# Editing a minibinder against an SRPBCC family protein

The target is an SRPBCC family protein from Actinomycetes.

Target sequence: MTRVRGSIDIERPVEEVFDTLADQRLEVRYNEEMTSSVKLTEGPIGVGTRFHATLRGRRPLGVDIEFTRVQRPHLLASRSVTAGTVADGALALTSVPGGTRLSWDWQVRLPRFDRLAGPLVWLLGSRQERRIWTGLKRYLEGGAR

Starting binder: MTEAERDEAYGRELAEYFVREVEEHGSPGVRFPVFVQIVADEGDVTPEAFRAFVRRVKAYVLQ

The two are predicted to dock like this:
């Protein structure tokens, strides 16, 4: 099991950052690899809300996402599954001077070769997470509405 | 060809395919764990072949 962690500061209010994250359908606007995200569950976004997302590629990939804890505006926990790979963890938000500190903390598990893959999962996952959240920062700070 | 040579060649072939996917579509962070599972599902990939695959992917992403 591989742990991927990091943080970034976003110059927007914590409630705005949280609400953007909690509507997973919005990720298509700041993650260039995601081509669609559809809410599978009815009702307001909360614990048990599920989404199905599709990632760009010659062989498009489905991602199943479920929210496991939702504590507005500070904590959004989820589990995602992509081709048997499980990412389980949370996004945490705190107010800081000038905006919000977004922190991610994921445990990633592969059904096969988990130990042998771990160092690369960490390296590539860390780079990908930083890319995604830097995209969110640009999206929110660029005045997207 | 020995079993070790077969494993090394197979690992190299997998890495070359992965690198092509990344060069065409980007995002090795998303693609790597998924590619591992696709490979694991398609065949009996030995630990030695998998180590060869990892070595080559690591070299590619660190250049």
């Amino acid at each position: 099991m591989t742990r991927v962690r990091g943080s970034i500061d976003i110059e927007r209010p914590v409630e705005e950052v949280f609400d953007t994250l909690a509507d997973q359908r919005l990720e298509v606007r700041y993650n260039e690899e995601m081509t669609s995200s559809v809410k599978l569950t009815e009702g307001p976004i909360g614990v048990g809300t599920r989404f199905h997302a599709t990632l760009r590629g010659r062989r498009p990939l489905g991602v199943d996402i479920e929210f496991t804890r939702v504590q507005r505006p500070h904590l959004l926990a989820s589990r995602s599954v992509t081709a048997g790979t499980v990412a389980d963890g949370a996004l945490a938000l705190t107010s800081v001077p000038g905006g919000t500190r977004l922190s991610w903390d994921w445990q990633v598990r592969l059904p096969r070769f988990d130990r042998l893959a771990g160092p690369l999962v960490w390296l590539l996952g860390s780079r990908q997470e930083r890319r995604i959240w830097t995209g969110l920062k640009r999206y929110l700070e660029g005045g997207a509405r | 060809m020995t079993e070790a040579e077969r494993d090394e060649a197979y690992g190299r072939e997998l890495a070359e395919y992965f690198v092509r996917e990344v060069e065409e579509h980007g995002s090795p962070g998303v693609r790597f764990p998924v590619f591992v599972q696709i490979v694991a599902d398609e065949g009996d990939v030995t630990p030695e072949a998998f180590r060869a695959f990892v070595r080559r992917v690591k070299a590619y992403v660190l250049q």

All structures, and all verdicts on whether an edit helps binding, are computed rather than measured.

## Gln37Phe and Leu62Met

The starting binder is the first parent. Its Gln37, in helix 2, touches target Pro111 and hydrogen-bonds to the Arg112 backbone; its Leu62, in helix 3, rests on target Leu123.

The candidate's predicted binding is about equal to the parent's, so neither edit is kept. Phe37 meets target Ala83, Gly84 and Pro111 but loses the hydrogen bond, while Met62 only grazes the target. Gains and losses may cancel.

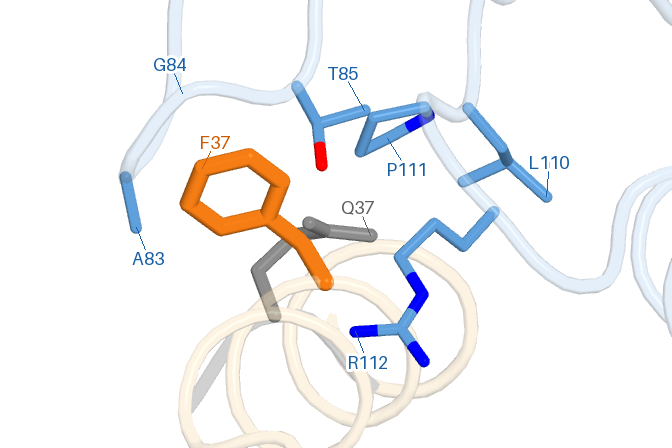
Gln37Phe near target Ala83, Pro111 and Arg112, with the old side chain gray, the new one orange and target residues blue. These views use one predicted model apiece and draw its polar contacts as dashes; the text follows the consensus of the predictions, so the two can differ.

## Arg31Glu and Phe50Val

Binder Arg31, in helix 2, hydrogen-bonds to the backbone of target Arg56 and Arg59 and touches Leu61. Binder Phe50, in helix 3, lies against target Phe113, Leu116 and Ala117.

In silico, affinity declines steeply, and the parent stays. No reliable pose emerges. Valine may be too small for that hydrophobic patch, but the charge reversal could also contribute.

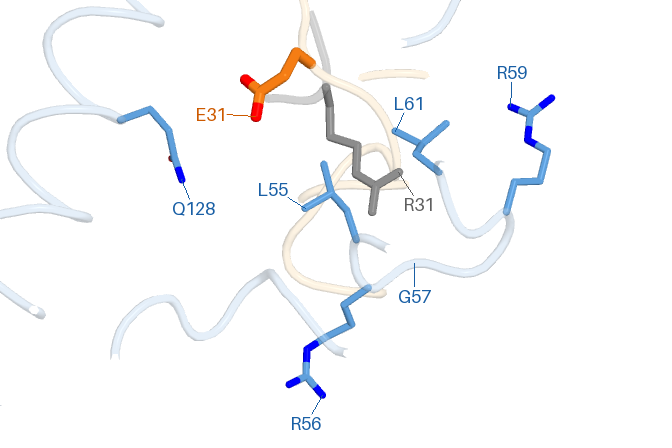
Arg31Glu, with the variant laid onto the parent's pose, near target Arg56, Arg59 and Leu61.

## Glu21Gln and Phe32Leu

Binder Glu21, in helix 1, has no steady contact; Phe32, in helix 2, touches target Ala117, Leu120, Val121 and Leu124.

After these edits, the binder is expected to lose affinity, so both are dropped. Leu32 retains those partners except Ala117, suggesting that it covers the target helix less fully.

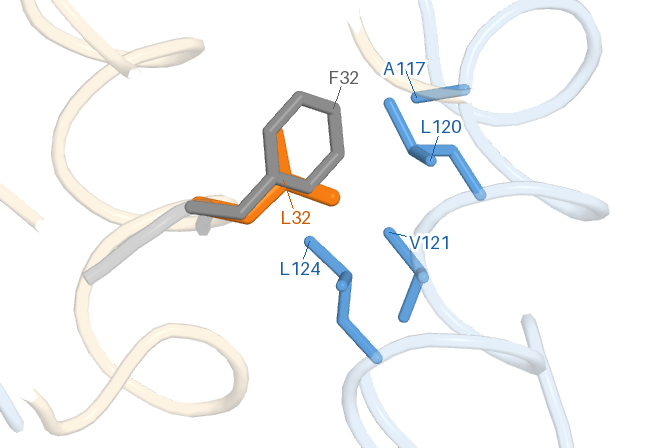
Phe32Leu beside target Ala117, Leu120, Val121 and Leu124.

## Thr46Asp and Arg51Met

Binder Thr46, in a loop, makes no lasting contact, while Arg51, in helix 3, leans on target Leu116.

Predicted binding is far worse than the parent's, and the candidate is discarded. Without a dependable pose, contacts cannot explain why.

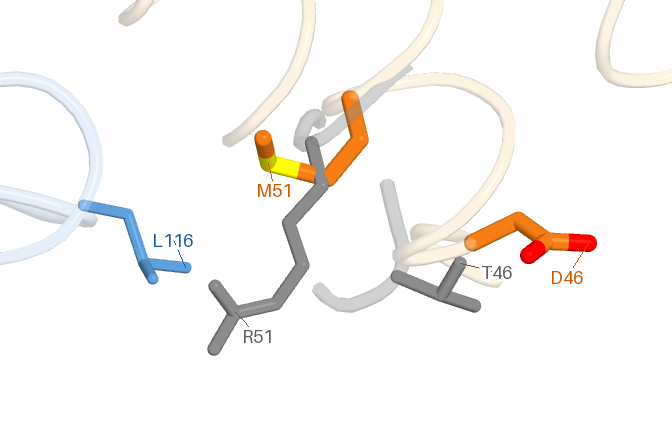
Arg51Met and Thr46Asp with target Leu116.

## Lys58Leu

Binder Lys58, in helix 3, rests against target Leu120.

Computed affinity improves greatly, and this candidate becomes the parent. Leu58 touches both Pro119 and Leu120 of the target, a nonpolar surface that probably suits leucine better than charged lysine. The pose also shifts: binder Val39 and Glu42 gain backbone hydrogen bonds to target Arg112, and binder Pro47 meets target Phe113.

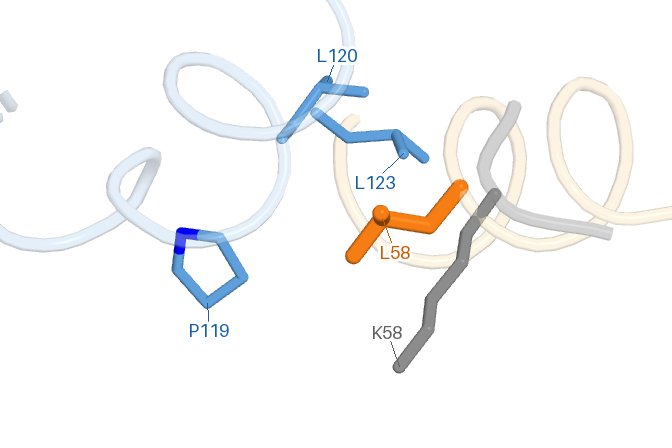
Lys58Leu beside target Pro119, Leu120 and Leu123.

## Glu21Asn

Binder Glu21 now brushes target Arg58.

With asparagine here, the binder is expected to lose affinity, so glutamate stays. Asn21 finds no steady partner, and the pose shifts, undoing the recently gained contacts with target Arg112 and Phe113. The cost may therefore be indirect.

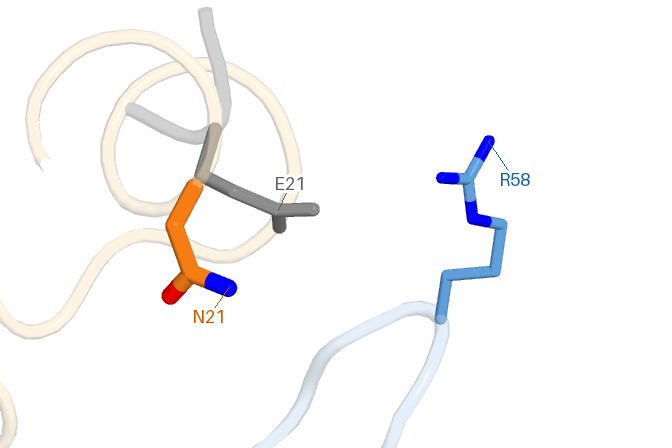
Glu21Asn near target Arg58.

## Phe32Pro

In this parent, binder Phe32 lies on target Val121 and Leu124.

The candidate's modelled binding is far worse, and the edit is dropped. Pro32 makes no stable contact. Proline removes the aromatic surface and, lacking a backbone amide hydrogen, may also disturb helix 2.

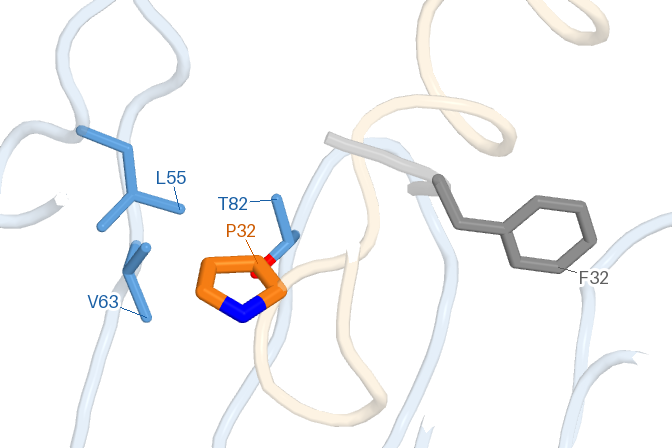
Phe32Pro, with the old binder laid onto the new pose, near target Leu55, Val63 and Thr82.

## Glu3Ala and Glu13Arg

Neither of these glutamates in binder helix 1 steadily touches the target.

In silico, affinity improves, and both edits enter the parent. The new residues make no steady contact either, leaving the gain without a direct explanation. Elsewhere, binder Asp41 gains a salt bridge to target Arg59, and binder Arg31 settles on target Leu124, near the like-charged Arg127.

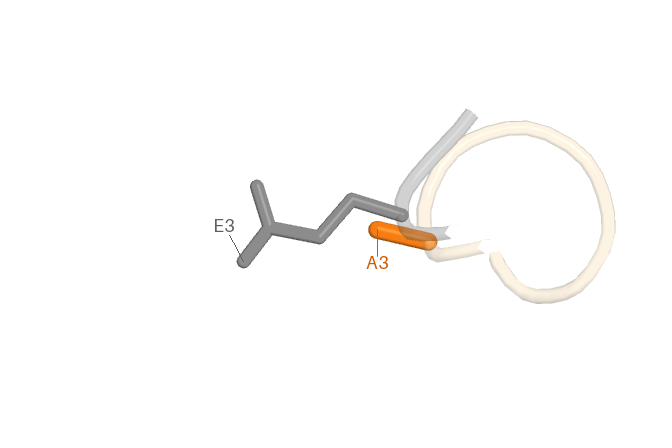
Glu3Ala, with no target residue close enough to draw.

## Pro33Ile and Gln37Ala

In binder helix 2, Pro33 now touches target Leu55, and Gln37 touches target Leu61.

After these edits, predicted affinity is roughly unchanged, so the parent stays. In a shifted pose, Ile33 meets target Thr82 and Ala37 skims target Ala83. This stretch seems to allow alternative packing.

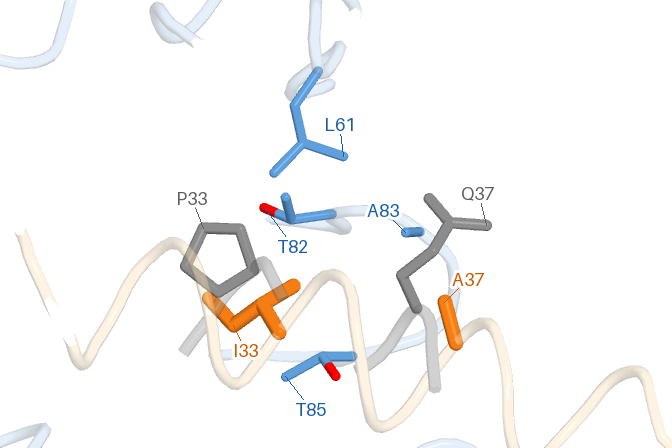
Pro33Ile and Gln37Ala, with the old binder laid onto the new pose, near target Leu61, Thr82 and Ala83.

## His25Asn and Val45Leu

Binder His25, in helix 1, hydrogen-bonds to target Glu33 and lies against Arg56. The binder's loop residue Val45 touches target Phe113.

Predicted binding falls far below the parent's, and both edits are dropped. Asn25 bonds instead to the backbone of target Arg58 and Arg59, while Leu45 still meets Phe113. The pose shifts, perhaps unfavorably, but either edit could be responsible.

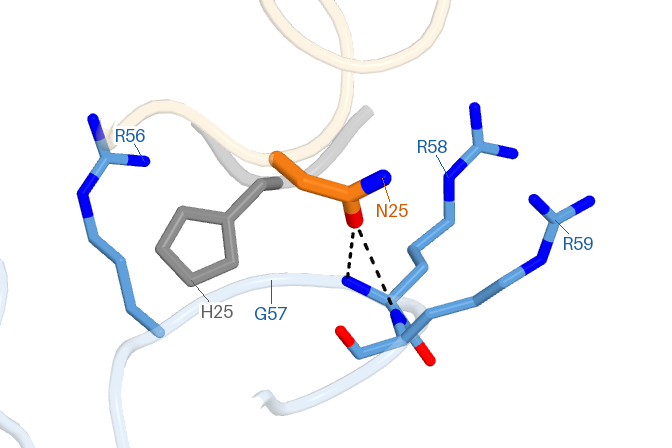
His25Asn, with the old binder laid onto the new pose, beside target Arg56 through Arg59.

## Phe50Met

Binder Phe50 still sits against target Phe113, Leu116 and Ala117.

Computed affinity drops sharply, so phenylalanine stays. Met50 loses Ala117, and the pose moves. This lone edit suggests that hydrophobicity is not enough: a flexible chain substitutes poorly for a broad, rigid ring here.

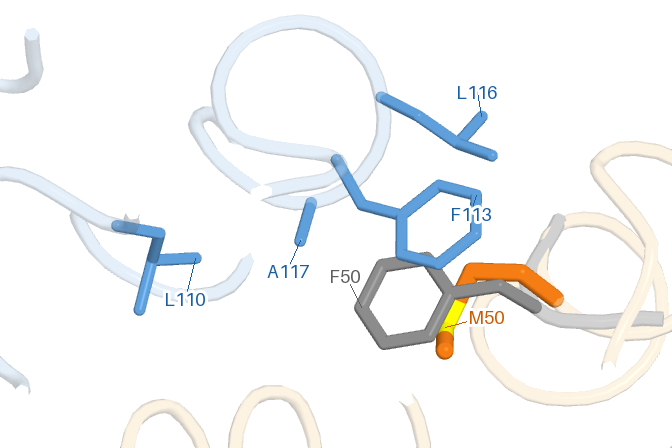
Phe50Met among target Leu110, Phe113, Leu116 and Ala117.

## Tyr10Arg and Glu21Arg

In binder helix 1, Tyr10 has no steady partner, while Glu21 now forms a salt bridge with target Arg58.

After these edits, the binder is expected to gain affinity, and it becomes the parent. Neither arginine holds a target contact, though binder Phe32 now also reaches target Gly125. The salt bridge appears dispensable, but the contacts do not clearly explain the gain.

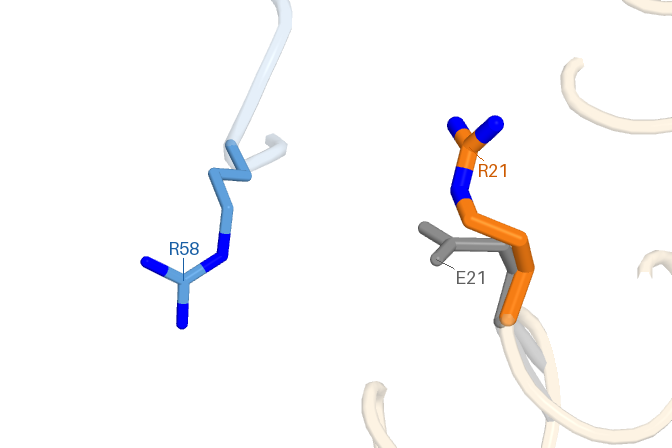
Glu21Arg near target Arg58.

## Phe50Val and Val54Trp

In binder helix 3, Phe50 covers target Phe113, Leu116 and Ala117, and Val54 touches target Leu120.

The candidate's predicted binding is far worse, and the parent stays. Its placement is uncertain. Losing the ring probably hurts, as with Phe50Met, and tryptophan may crowd the neighboring site.

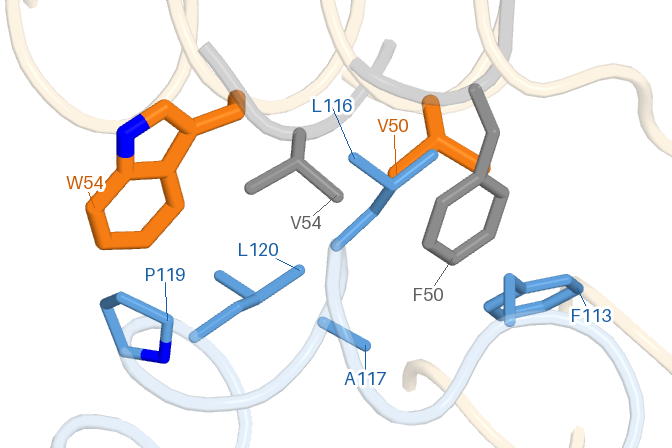
Val54Trp and Phe50Val near target Phe113, Leu116, Ala117 and Leu120.

## Val57Leu and Leu58Lys

In binder helix 3, Val57 touches target Leu120, and Leu58 spans target Pro119 and Leu120.

In silico, affinity declines, so neither edit is kept. Leu57 retains Leu120, but Lys58 touches only Pro119. Restoring lysine is the likelier cause, given the earlier result for Lys58Leu alone.

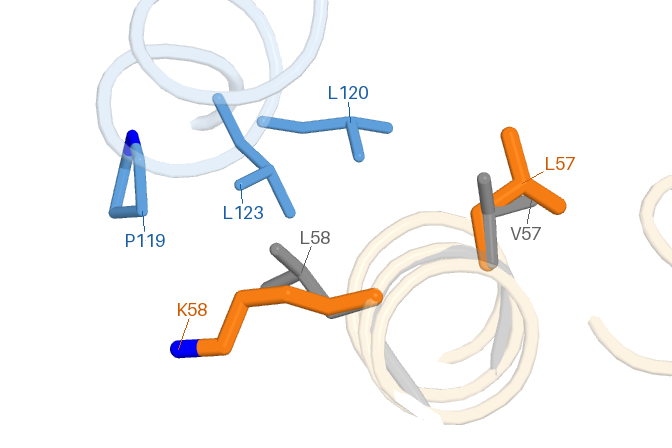
Leu58Lys and Val57Leu beside target Pro119, Leu120 and Leu123.

## Arg31Thr and Thr46Ile

Binder Arg31 lies on target Leu124 near Arg127, and binder Thr46 grazes target Phe113.

With these edits, a loss of affinity is predicted, and the parent stays. Thr31 scarcely reaches Leu124, while Ile46 remains marginal. Arginine's long chain may supply packing that outweighs the nearby like charge, though its effect is not isolated.

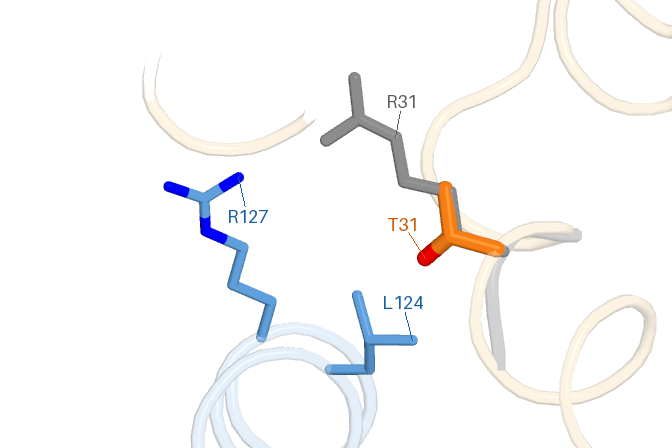
Arg31Thr near target Leu124 and Arg127.

## Val36Ile and Asp41Arg

In binder helix 2, Val36 touches target Thr82 and Thr85, and Asp41 pairs with target Arg59.

Modelled binding is about equivalent to the parent's, so neither edit is adopted. Ile36 keeps the same partners, while Arg41 puts a like charge beside Arg59. The salt bridge may contribute little, unless isoleucine offsets its loss.

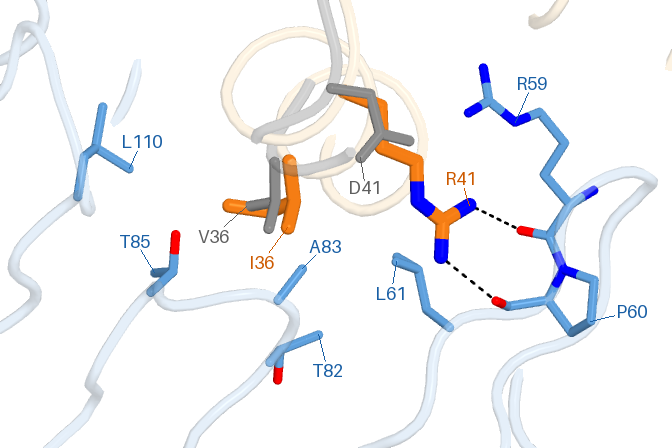
Val36Ile and Asp41Arg near target Arg59, Thr82 and Thr85.

## Phe32Leu and Phe35Ile

In binder helix 2, Phe32 touches target Val121, Leu124, Gly125 and Gln128; Phe35 touches target Leu110, Leu120, Val121 and Leu124.

Computed affinity declines, and the parent stays. Leu32 keeps only Leu124 and Gln128, and Ile35 only Leu120 and Leu124. The smaller side chains probably leave this surface underfilled.

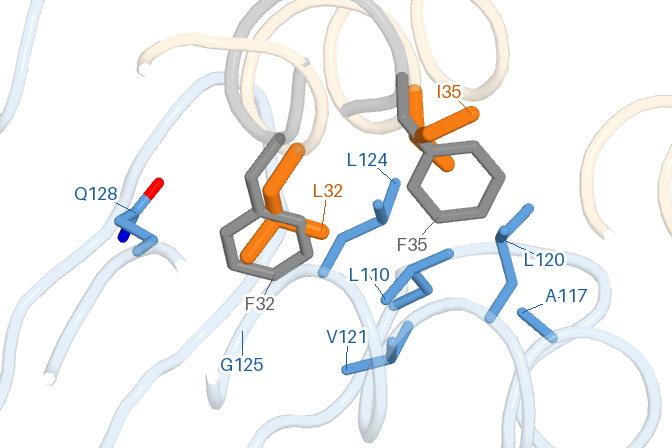
Phe32Leu and Phe35Ile among target Leu110, Leu120, Val121 and Leu124.

## The final design and what this target wants

The best design carries Glu3Ala, Tyr10Arg, Glu13Arg, Glu21Arg and Lys58Leu. It is predicted to bind far better than the start, with a confidently modelled interface.

Final binder: MTAAERDEARGRRLAEYFVRRVEEHGSPGVRFPVFVQIVADEGDVTPEAFRAFVRRVLAYVLQ

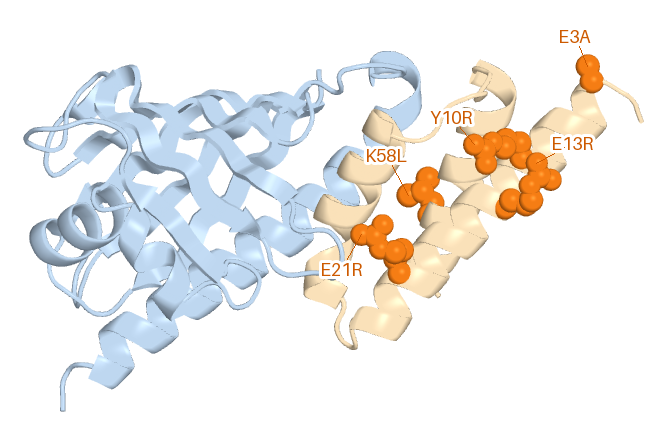
The final complex, with the target pale blue, the binder pale orange and side chains that differ from the start as orange spheres.

The predictions favor hydrophobic coverage of the target from Leu110 to Leu124. On the binder, that means phenylalanine at 32 and 50, probably also at 35, and leucine rather than lysine at 58, with Val54 and Val57 against target Leu120. Paired edits give more tentative support to keeping binder His25, Arg31 and Arg51. They also favor a more positive helix 1, although its edited residues make no steady contact.

The predictions argue against replacing the binder's interface rings with smaller or more flexible side chains, or placing proline at 32. Preserving that nonpolar packing appears to matter more than preserving salt bridges to target Arg58 and Arg59.